An arginine in a loop, flanked by proline and isoleucine, was the most distinctive residue of this site on the Roadblock/LAMTOR2 domain-containing protein from Kouleothrix. The binder was an antibody Fv. All structures and binding outcomes described here were computed, and none was measured at the bench.

Target sequence: MKADVDPTLARQLDAARATEPVEAVLMLRDGAPQGDSAAALMQQASDEDADAEMNYMPRIGALVVRAQSHVIRLLISQPTVEVASANQRAEGYYL

Starting design: VH: DVQLQESGPGLVKPSQSLSLTCSVTGYSMDPFILWNWIRQFPGNKLEWMGYIKYKGKTAYNPSLKNRVSITRDTSKNQFFLKLNSVTAEDTARYYCTRLLLVDEYWGQGTLVTVSA VL: DIVMTQSQKFMSTSVGDRVSITCKASQNINNYLAWYQQKPGQSPKLLIYSASNRYTGVPDRFTGSGSGTDFTLTINNMKSEDLADYFCQQTLSVLTTFGAGTKLELK

Predicted structure:
């Protein structure tokens, strides 16, 4: 029921002001239609933060969200989220 | 920076098991990320073999289900591929990858030849 | 299984040209399509995800288009460093599958 939150993400959320953007990877629980779960989470994020950026990845059951930290906390609290982690982005493709 | 490096024997005899290690640096794998094995055959065909994700959950390509296993050792920041009962058709370059949303890391790949 | 077909195995081109590489899925995959570049001796590198989004650092001469079953990677103003193999990948299903690749060669 309660999502497991990666310590790196937890530290980012603790350090951010409520309106500062944080990026998180939300791994969705098995056993329910993940597309419907992802759509509900995306709607919640958009309702709370008009500038939220979201990408659903159906293959791996993941939703990546960049939104205000208070919105990320709200999404993590939803029953459809099993794991939440920080997104560590790679360097650019062409060096 | 996240870096992945494959290691293991480059030559395996038919009917034996292929065992590879992926060593991950620059990121702790312990909770939350999905890690794959992908191989590339002579002639460039790419085939996804399987992944291991949070809480040790796995999924495998159905064509390999009974021969492949993927495990991890989070204390060593490593994950592993075992492929049983190999034949010459398993000769390929084996890559470990981190697939997390739009961010993908690939190891350099390791060539494994299955030959008597 | 979702079969990804790249009908052109080889394409001859010249520096400065506009090149289009096609990929067809055996069923509707919406926009869950990625493009990869692979040079000899290197691992594949992600160029495009979600059919049309450039991965970080990819030059804007690379564009992806299409949805459903028919997809195109376009290289505008082809450069010598763009000579490589190009693969499409469907990212809809857990069993992800790749096209057989298209190799760009100089005329």
């Amino acid at each position: 029921m309660k999502a497991d939150v990666d310590p790196t993400l937890a530290r980012q959320l603790d350090a951010a002001r409520a309106t500062e953007p944080v990026e998180a990877v939300l791994m969705l629980r098995d056993g329910a239609p993940q597309g419907d779960s992802a759509a509900a989470l995306m709607q919640q994020a958009s309702d709370e933060d008009a500038d939220a950026e979201m990408n659903y990845m159906p293959r791996i059951g993941a939703l990546v969200v960049r939104a205000q930290s208070h919105v990320i906390r709200l999404l993590i609290s939803q029953p459809t989220v099993e794991v939440a982690s920080a997104n560590q982005r790679a360097e650019g493709y062409y060096l | 920076d996240v870096q992945l490096q494959e290691s293991g024997p480059g030559l395996v005899k038919p009917s034996q098991s292929l065992s590879l290690t992926c060593s991950v640096t620059g990121y702790s794998m312990d909770p939350f990320i999905l890690w794959n094995w992908i191989r590339q055959f002579p002639g460039n065909k790419l085939e996804w073999m399987g992944y291991i994700k949070y809480k040790g959950k796995t999924a495998y390509n159905p064509s390999l289900k009974n021969r492949v296993s993927i495990t991890r050792d989070t204390s060593k920041n490593q994950f592993f591929l075992k492929l049983n009962s190999v034949t010459a058709e398993d000769t390929a370059r084996y890559y470990c990858t981190r697939l997390l949303l739009v961010d993908e890391y690939w190891g350099q790949g390791t060539l494994v030849t299955v030959s008597a | 299984d979702i079969v990804m077909t790249q009908s052109q195995k080889f394409m001859s081109t010249s520096v400065g040209d506009r090149v289009s590489i096609t990929c067809k899925a055996s069923q509707n995959i919406n926009n869950y399509l990625a493009w990869y570049q692979q040079k000899p001796g290197q691992s594949p590198k992600l160029l495009i995800y979600s059919a049309s989004n450039r991965y970080t650092g990819v030059p804007d001469r690379f564009t992806g288009s299409g949805s459903g079953t028919d997809f195109t990677l376009t290289i505008n103003n082809m450069k010598s460093e763009d000579l490589a193999d190009y693969f499409c990948q469907q990212t809809l299903s857990v069993l992800t599958t790749f096209g057989a690749g298209t190799k760009l060669e100089l005329k």

Binder residues are marked heavy or light and numbered sequentially along each chain, not by an antibody scheme. Unmarked residues belong to the target.

At the start, that arginine, R59, formed hydrogen bonds with heavy N36 and the backbone of light V94, and rested against light T96. Heavy K55 and heavy K57 paired with the acidic group of D4, D30 and E82. Each trial was compared with the incumbent, the best design up to that point.

Trial 1 made the replacements heavy L99->H + heavy L101->V. The first leucine had only grazed R59 and I60, while the second lay against N55 and M57. Bearing both, the binder was predicted to bind more strongly, and it became the incumbent. In a shifted pose, heavy H99 hydrogen-bonded to R59 and packed against R59 and I60, and heavy V101 kept M57. Heavy P31 reached V83 and S85, and heavy K53 paired with D30. Histidine can accept a hydrogen bond from arginine, which may have helped, though neither replacement was tested alone.

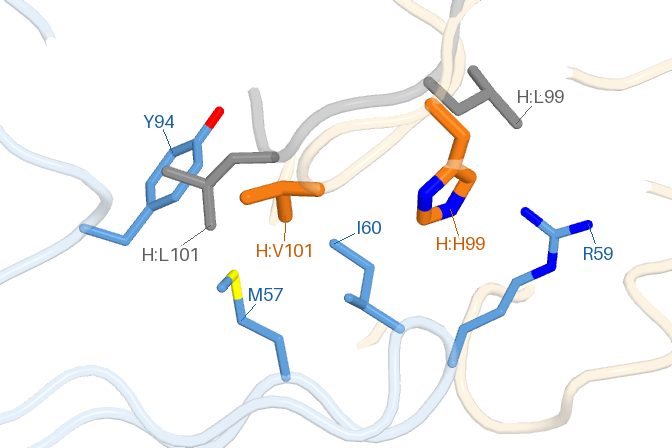
Heavy L99->H + heavy L101->V near M57, R59, I60 and Y94, with the old binder laid onto the new pose, old side chains gray, new ones orange and target residues blue. The close-ups each come from a single predicted structure, whose polar contacts are dashed; only those that persist from model to model count as bonds in the text.

Trial 2 looked at light N31->K, where the asparagine had no steady contact with the target. The predicted call was little change in binding, and the incumbent stayed. The lysine merely brushed N55, probably too peripheral a contact to matter, and heavy H99 came off I60.

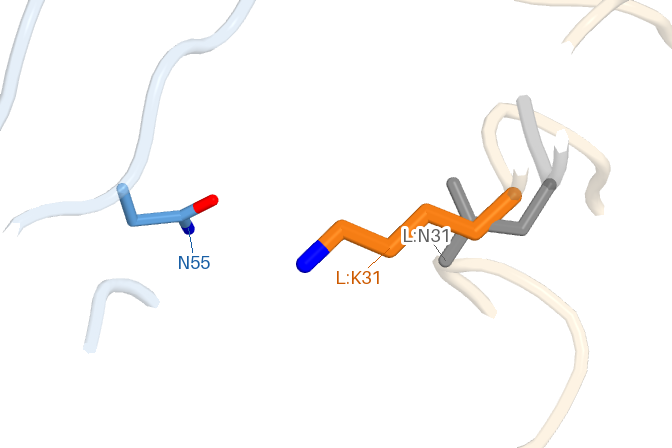
Light N31->K beside N55.

Trial 3 combined heavy L34->I + heavy K53->R. The leucine had rested on I60, and the lysine had formed a salt bridge with D30. Relative to the incumbent, the modelled interaction was weaker, and the pair was dropped. Heavy I34 still met I60, but heavy R53 left D30 and only skimmed I60. The pose moved, breaking the links from heavy K55 to D4 and from heavy H99 to R59. Conserving charge and hydrophobicity apparently did not conserve the geometry these polar contacts needed.

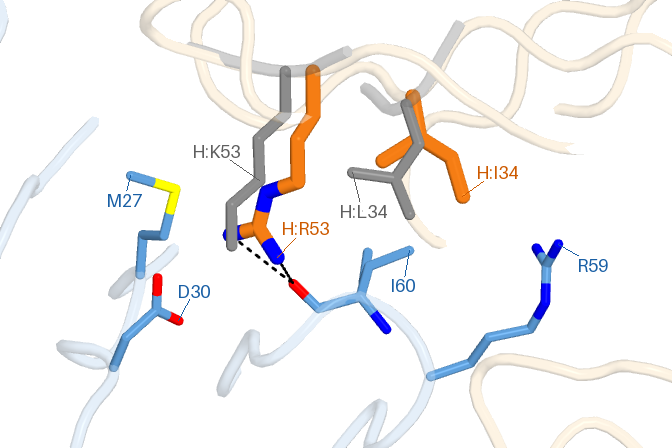
Heavy L34->I + heavy K53->R with M27, D30, R59 and I60.

Trial 4 introduced heavy R98->H + light Y32->R. The original arginine had sat near the like charge of R89, while the tyrosine had covered P58 and hydrogen-bonded to the Y56 backbone. With these replacements, the binder was expected to bind less strongly, and neither was kept. Light R32 stayed on P58 but bonded to N55, and heavy H98 scarcely reached Y93. Heavy P31 and heavy F32 also lost or changed partners. Any relief of charge repulsion seems to have been outweighed, though by which change was unclear.

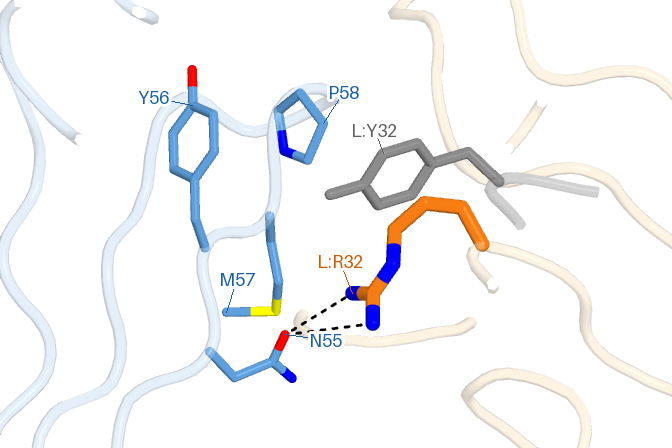
Light Y32->R with N55, Y56, M57 and P58.

Trial 5 examined heavy K53->Y + light T96->Q, replacing a partner of D30 and a small residue lying against R59. The prediction was greatly reduced binding, and the incumbent stood. The complex could not be placed with confidence, so the new contacts were unknown. A lost salt bridge and crowding around R59 were both plausible causes.

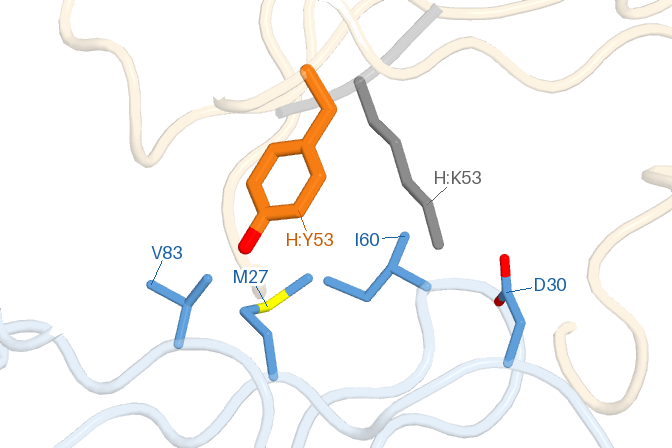
Heavy K53->Y with M27, D30, I60 and V83.

Trial 6 made light Y32->L alone, removing the ring on P58 and the hydroxyl bonded to the Y56 backbone. Against the incumbent, the computed interaction was about as strong, and the tyrosine was retained. Leucine still covered P58, suggesting that the hydrogen bond was dispensable when this packing remained.

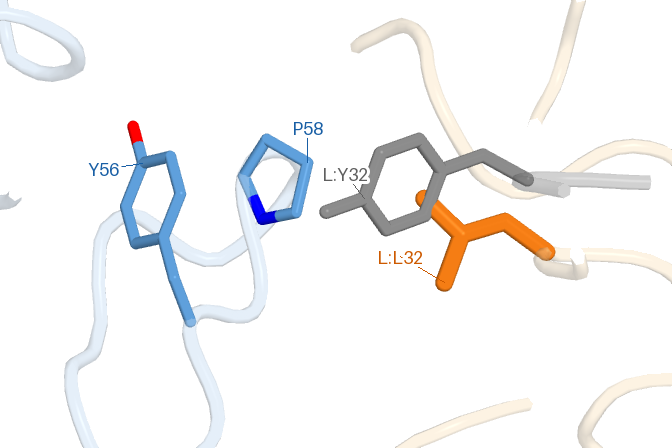
Light Y32->L beside Y56 and P58.

Trial 7 paired heavy L100->I + light Y49->L. The leucine had leaned on Y93, and the framework tyrosine on Y94. Carrying both replacements, the binder had essentially unchanged predicted strength, and neither was adopted. Heavy I100 held Y93, light L49 made no lasting contact, and heavy P31 left S85. Isoleucine seemed a fair stand-in for leucine, and the lost contacts appeared to contribute little.

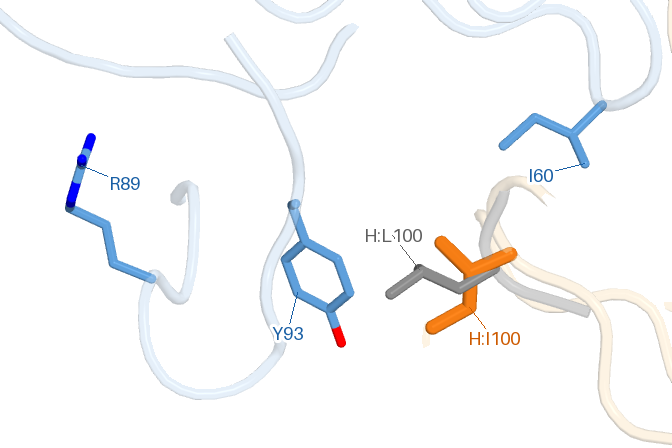
Heavy L100->I with I60, R89 and Y93.

Trial 8 looked at heavy P31->F, where the proline had touched V83 and S85. The predicted call was no real effect on binding, so proline stayed. The pose shifted and the phenylalanine settled on D6 and P7, probably trading one patch of contact for another of similar value.

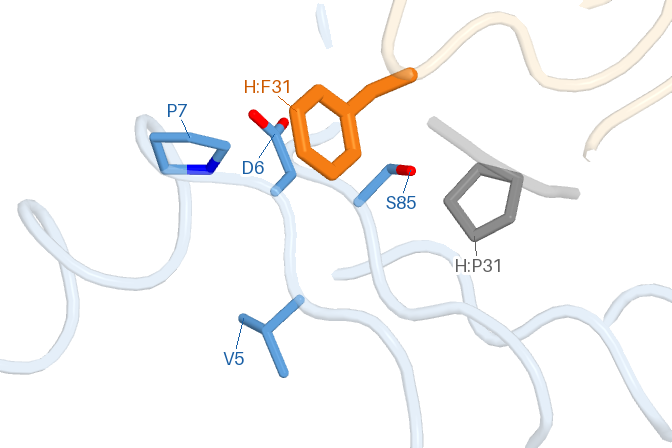
Heavy P31->F near V5, D6, P7 and S85, with the old binder laid onto the new pose.

Trial 9 tested heavy Y54->I + heavy R98->K. The tyrosine had lain across M27, E82 and V83 with a hydrogen bond to E82, and the arginine had been close to R89. Compared with the incumbent, the pair weakened the modelled interaction and was discarded. Heavy I54 kept the packing without the bond, and heavy K98 grazed Q88. As the pose moved, heavy Y27 engaged Q88, but heavy P31 left V83 and S85, and heavy F32 left V25. Losing the tyrosine's polar tip may have contributed, although the two effects could not be separated.

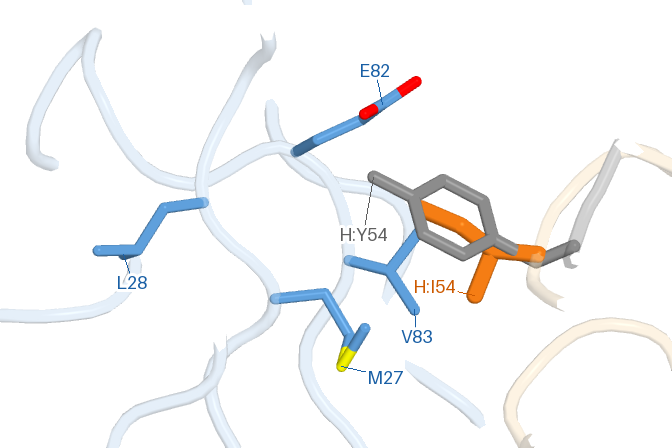
Heavy Y54->I with M27, L28, E82 and V83.

Trial 10 changed the same tyrosine over M27, E82 and V83 by itself, as heavy Y54->K. Bearing the lysine, the binder was predicted to bind less strongly, and the incumbent remained. Heavy K54 formed a salt bridge with E82 but gave up the ring's packing, and in the altered pose heavy K55 lost D4. Another charge beside the existing lysines apparently could not repay the loss of a broad aromatic surface.

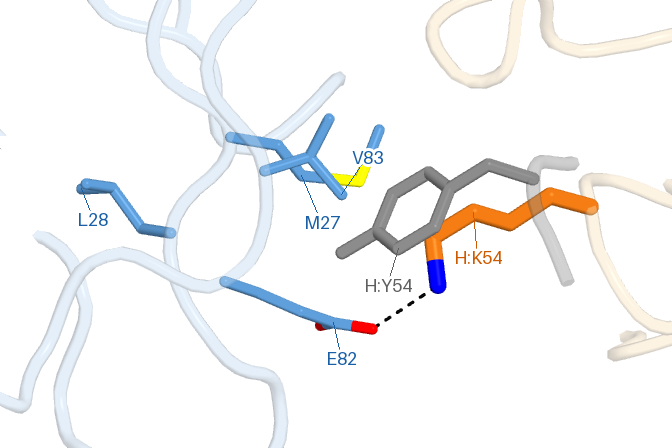
Heavy Y54->K with M27, L28, E82 and V83.

Trial 11 examined heavy L100->G, removing a side chain that had rested on Y93. The prediction was enhanced binding, and the glycine was carried forward. It hardly touched I60, but heavy F32 gained L26, A62 and V83, while heavy H99 kept its hydrogen bond to R59 and lost its packing. The benefit was probably indirect: without a bulky hydrophobic side chain here, heavy F32 could seat more fully on the target's strands.

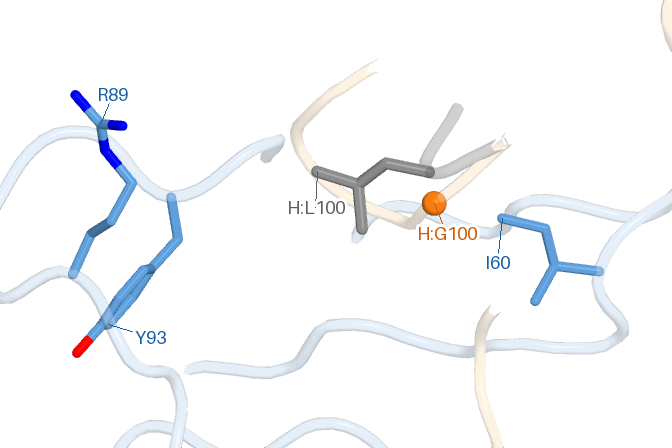
Heavy L100->G with I60, R89 and Y93.

Trial 12 made light Y49->F, taking the hydroxyl from the tyrosine next to Y94. Relative to the incumbent, the computed interaction was neither clearly stronger nor weaker, and the replacement was set aside. Phenylalanine had no steady target contact, again suggesting that this framework position mattered little.

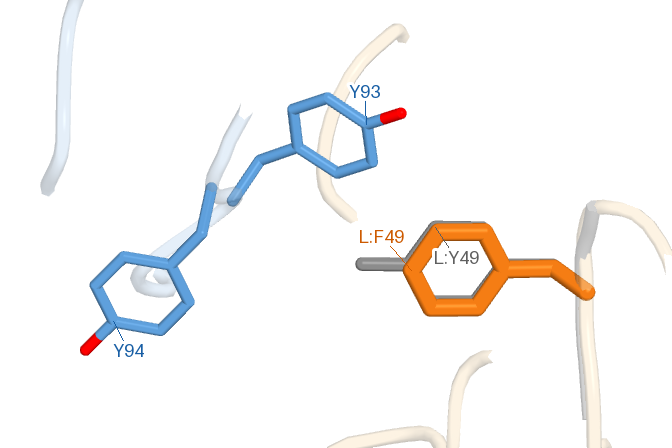
Light Y49->F beside Y93 and Y94.

Trial 13 combined heavy H99->P + light Y32->H. The original histidine had bonded to R59, and the tyrosine had touched Y56 and P58 while bonding to the Y56 backbone. With both replacements, the binder was expected to bind less strongly, so they were dropped. Heavy P99 barely reached R59, and light H32 kept only P58. The pose shifted, drawing heavy F32 off V25, L26 and M27. Proline lacks a hydrogen-bonding side chain and restricts the backbone, making it a plausible but unproven cause.

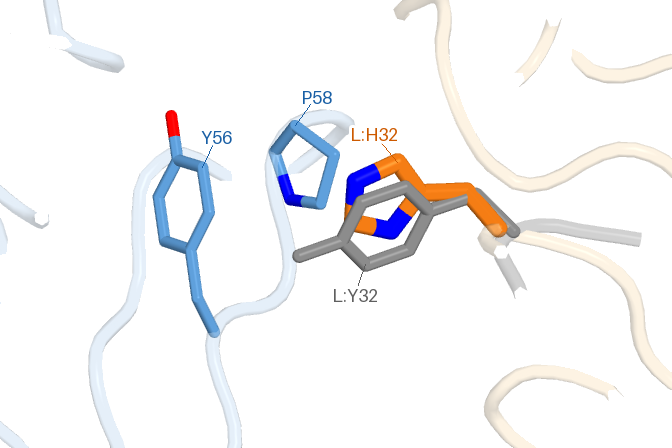
Light Y32->H beside Y56 and P58.

Trial 14 looked at heavy V101->L + heavy V102->S, whose valines had contacted M57 and Y94 respectively. The predicted call was stronger binding, and this design became the incumbent. Heavy S102 stayed on Y94, while the restored heavy L101 spanned V25, M57, I60 and Y94. The longer side chain probably filled a hydrophobic hollow that valine only edged. In the starting pose, leucine here had met just N55 and M57, so its reach seemed to depend on its surroundings.

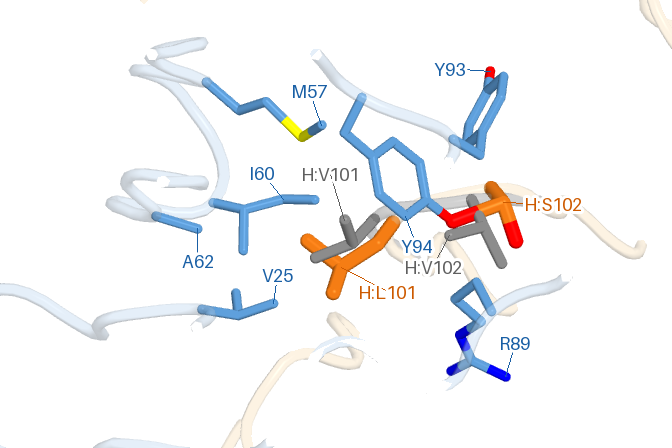
Heavy V101->L + heavy V102->S with V25, M57, I60, Y93 and Y94.

Trial 15 introduced heavy L101->K + light Y32->I. The leucine had occupied that hollow, and the tyrosine had held P58 and the Y56 backbone. Against the incumbent, the modelled interaction was far weaker, and the pair was rejected. Heavy K101 lay along V25, M57 and Y93 but lost I60 and Y94, and light I32 kept P58. Placing a charge among nonpolar residues was the likelier cost, since the light position had tolerated leucine, though isoleucine there was not tested alone.

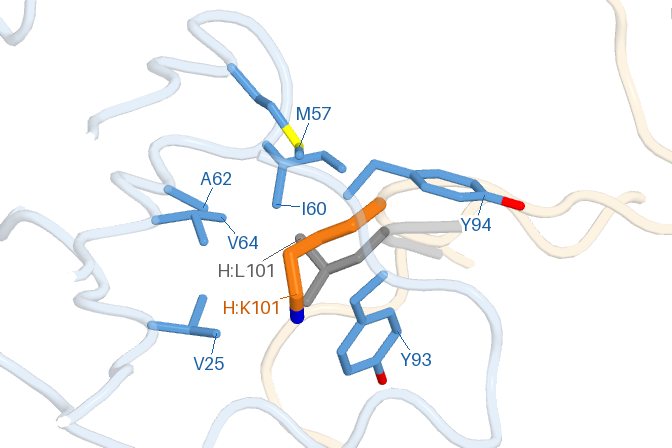
Heavy L101->K with V25, M57, I60, Y93 and Y94.

Trial 16 paired heavy K57->R + heavy S102->V. The lysine had bridged D30 and E82, and the serine had touched Y94. Bearing these replacements, the binder had about the same predicted strength, and the incumbent stayed. Heavy R57 preserved the salt bridges, and heavy V102 met Y93 and Y94. Either positive side chain seemed able to serve these acids.

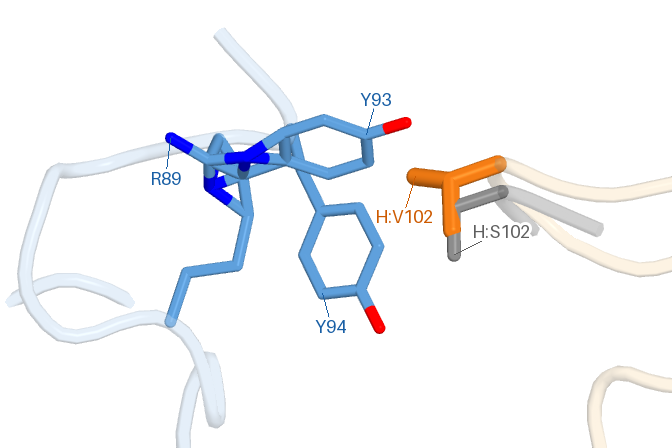
Heavy S102->V with R89, Y93 and Y94.

Trial 17 examined heavy G100->D + light L92->V. The glycine had skimmed I60, and the leucine had rested on P58. The prediction was no appreciable change in binding, and neither was retained. Heavy D100 likewise skimmed I60, while light V92 nearly lost P58. Tolerance of aspartate suggested that the earlier gain from glycine owed more to removing hydrophobic bulk than to backbone flexibility.

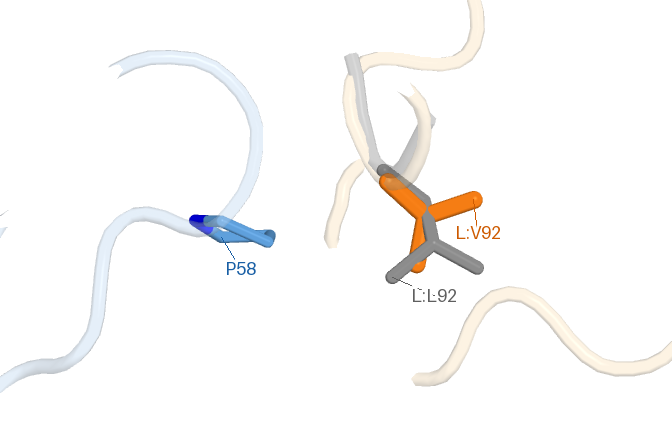
Light L92->V beside P58.

Trial 18 tested heavy S102->V alone, at the serine next to Y94. Relative to the incumbent, the computed interaction was about equal, and serine was kept. Valine leaned on Y93 instead. Since undoing this half of trial 14 made little difference, that gain was attributable mainly to heavy L101.

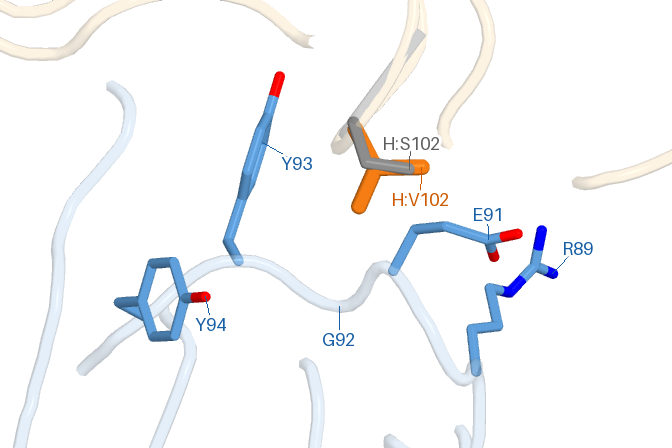
Heavy S102->V with R89, E91, G92, Y93 and Y94.

The best design overall came from trial 14 and was predicted to bind far better than the start, with a confidently modelled interface. Its net replacements were heavy L99->H + heavy L100->G + heavy V102->S, with heavy L101 changed and then restored.

Final design: VH: DVQLQESGPGLVKPSQSLSLTCSVTGYSMDPFILWNWIRQFPGNKLEWMGYIKYKGKTAYNPSLKNRVSITRDTSKNQFFLKLNSVTAEDTARYYCTRHGLSDEYWGQGTLVTVSA VL: DIVMTQSQKFMSTSVGDRVSITCKASQNINNYLAWYQQKPGQSPKLLIYSASNRYTGVPDRFTGSGSGTDFTLTINNMKSEDLADYFCQQTLSVLTTFGAGTKLELK

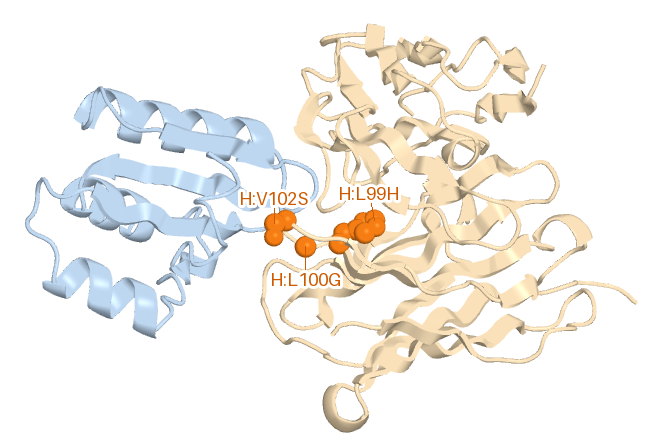
The whole final complex, with the target pale blue, the binder pale orange and side chains that differ from the start as orange spheres.

The predictions favored a hydrophobic center, with heavy F32 spread over V25, L26, M27, I60, A62 and V83, and a leucine at heavy 101 reaching V25, M57, I60 and Y94. Next to it, heavy 100 did best without hydrophobic bulk. R59 was held by hydrogen bonds from heavy N36, heavy H99 and the light V94 backbone, with the small light T96 alongside. The acidic edge suited tyrosine at heavy 54 and positive charges at heavy 53, 55 and 57. Light 32 could cover P58 with tyrosine or leucine, and heavy 31 and 102 and light 31, 49 and 92 tolerated the replacements tried.

The predictions disfavored trading the ring of heavy Y54 for a lysine. On the less certain evidence of paired replacements, they also argued against a charge at heavy 101, proline at heavy 99, and disturbing heavy K53, heavy R98 or the residues enclosing R59.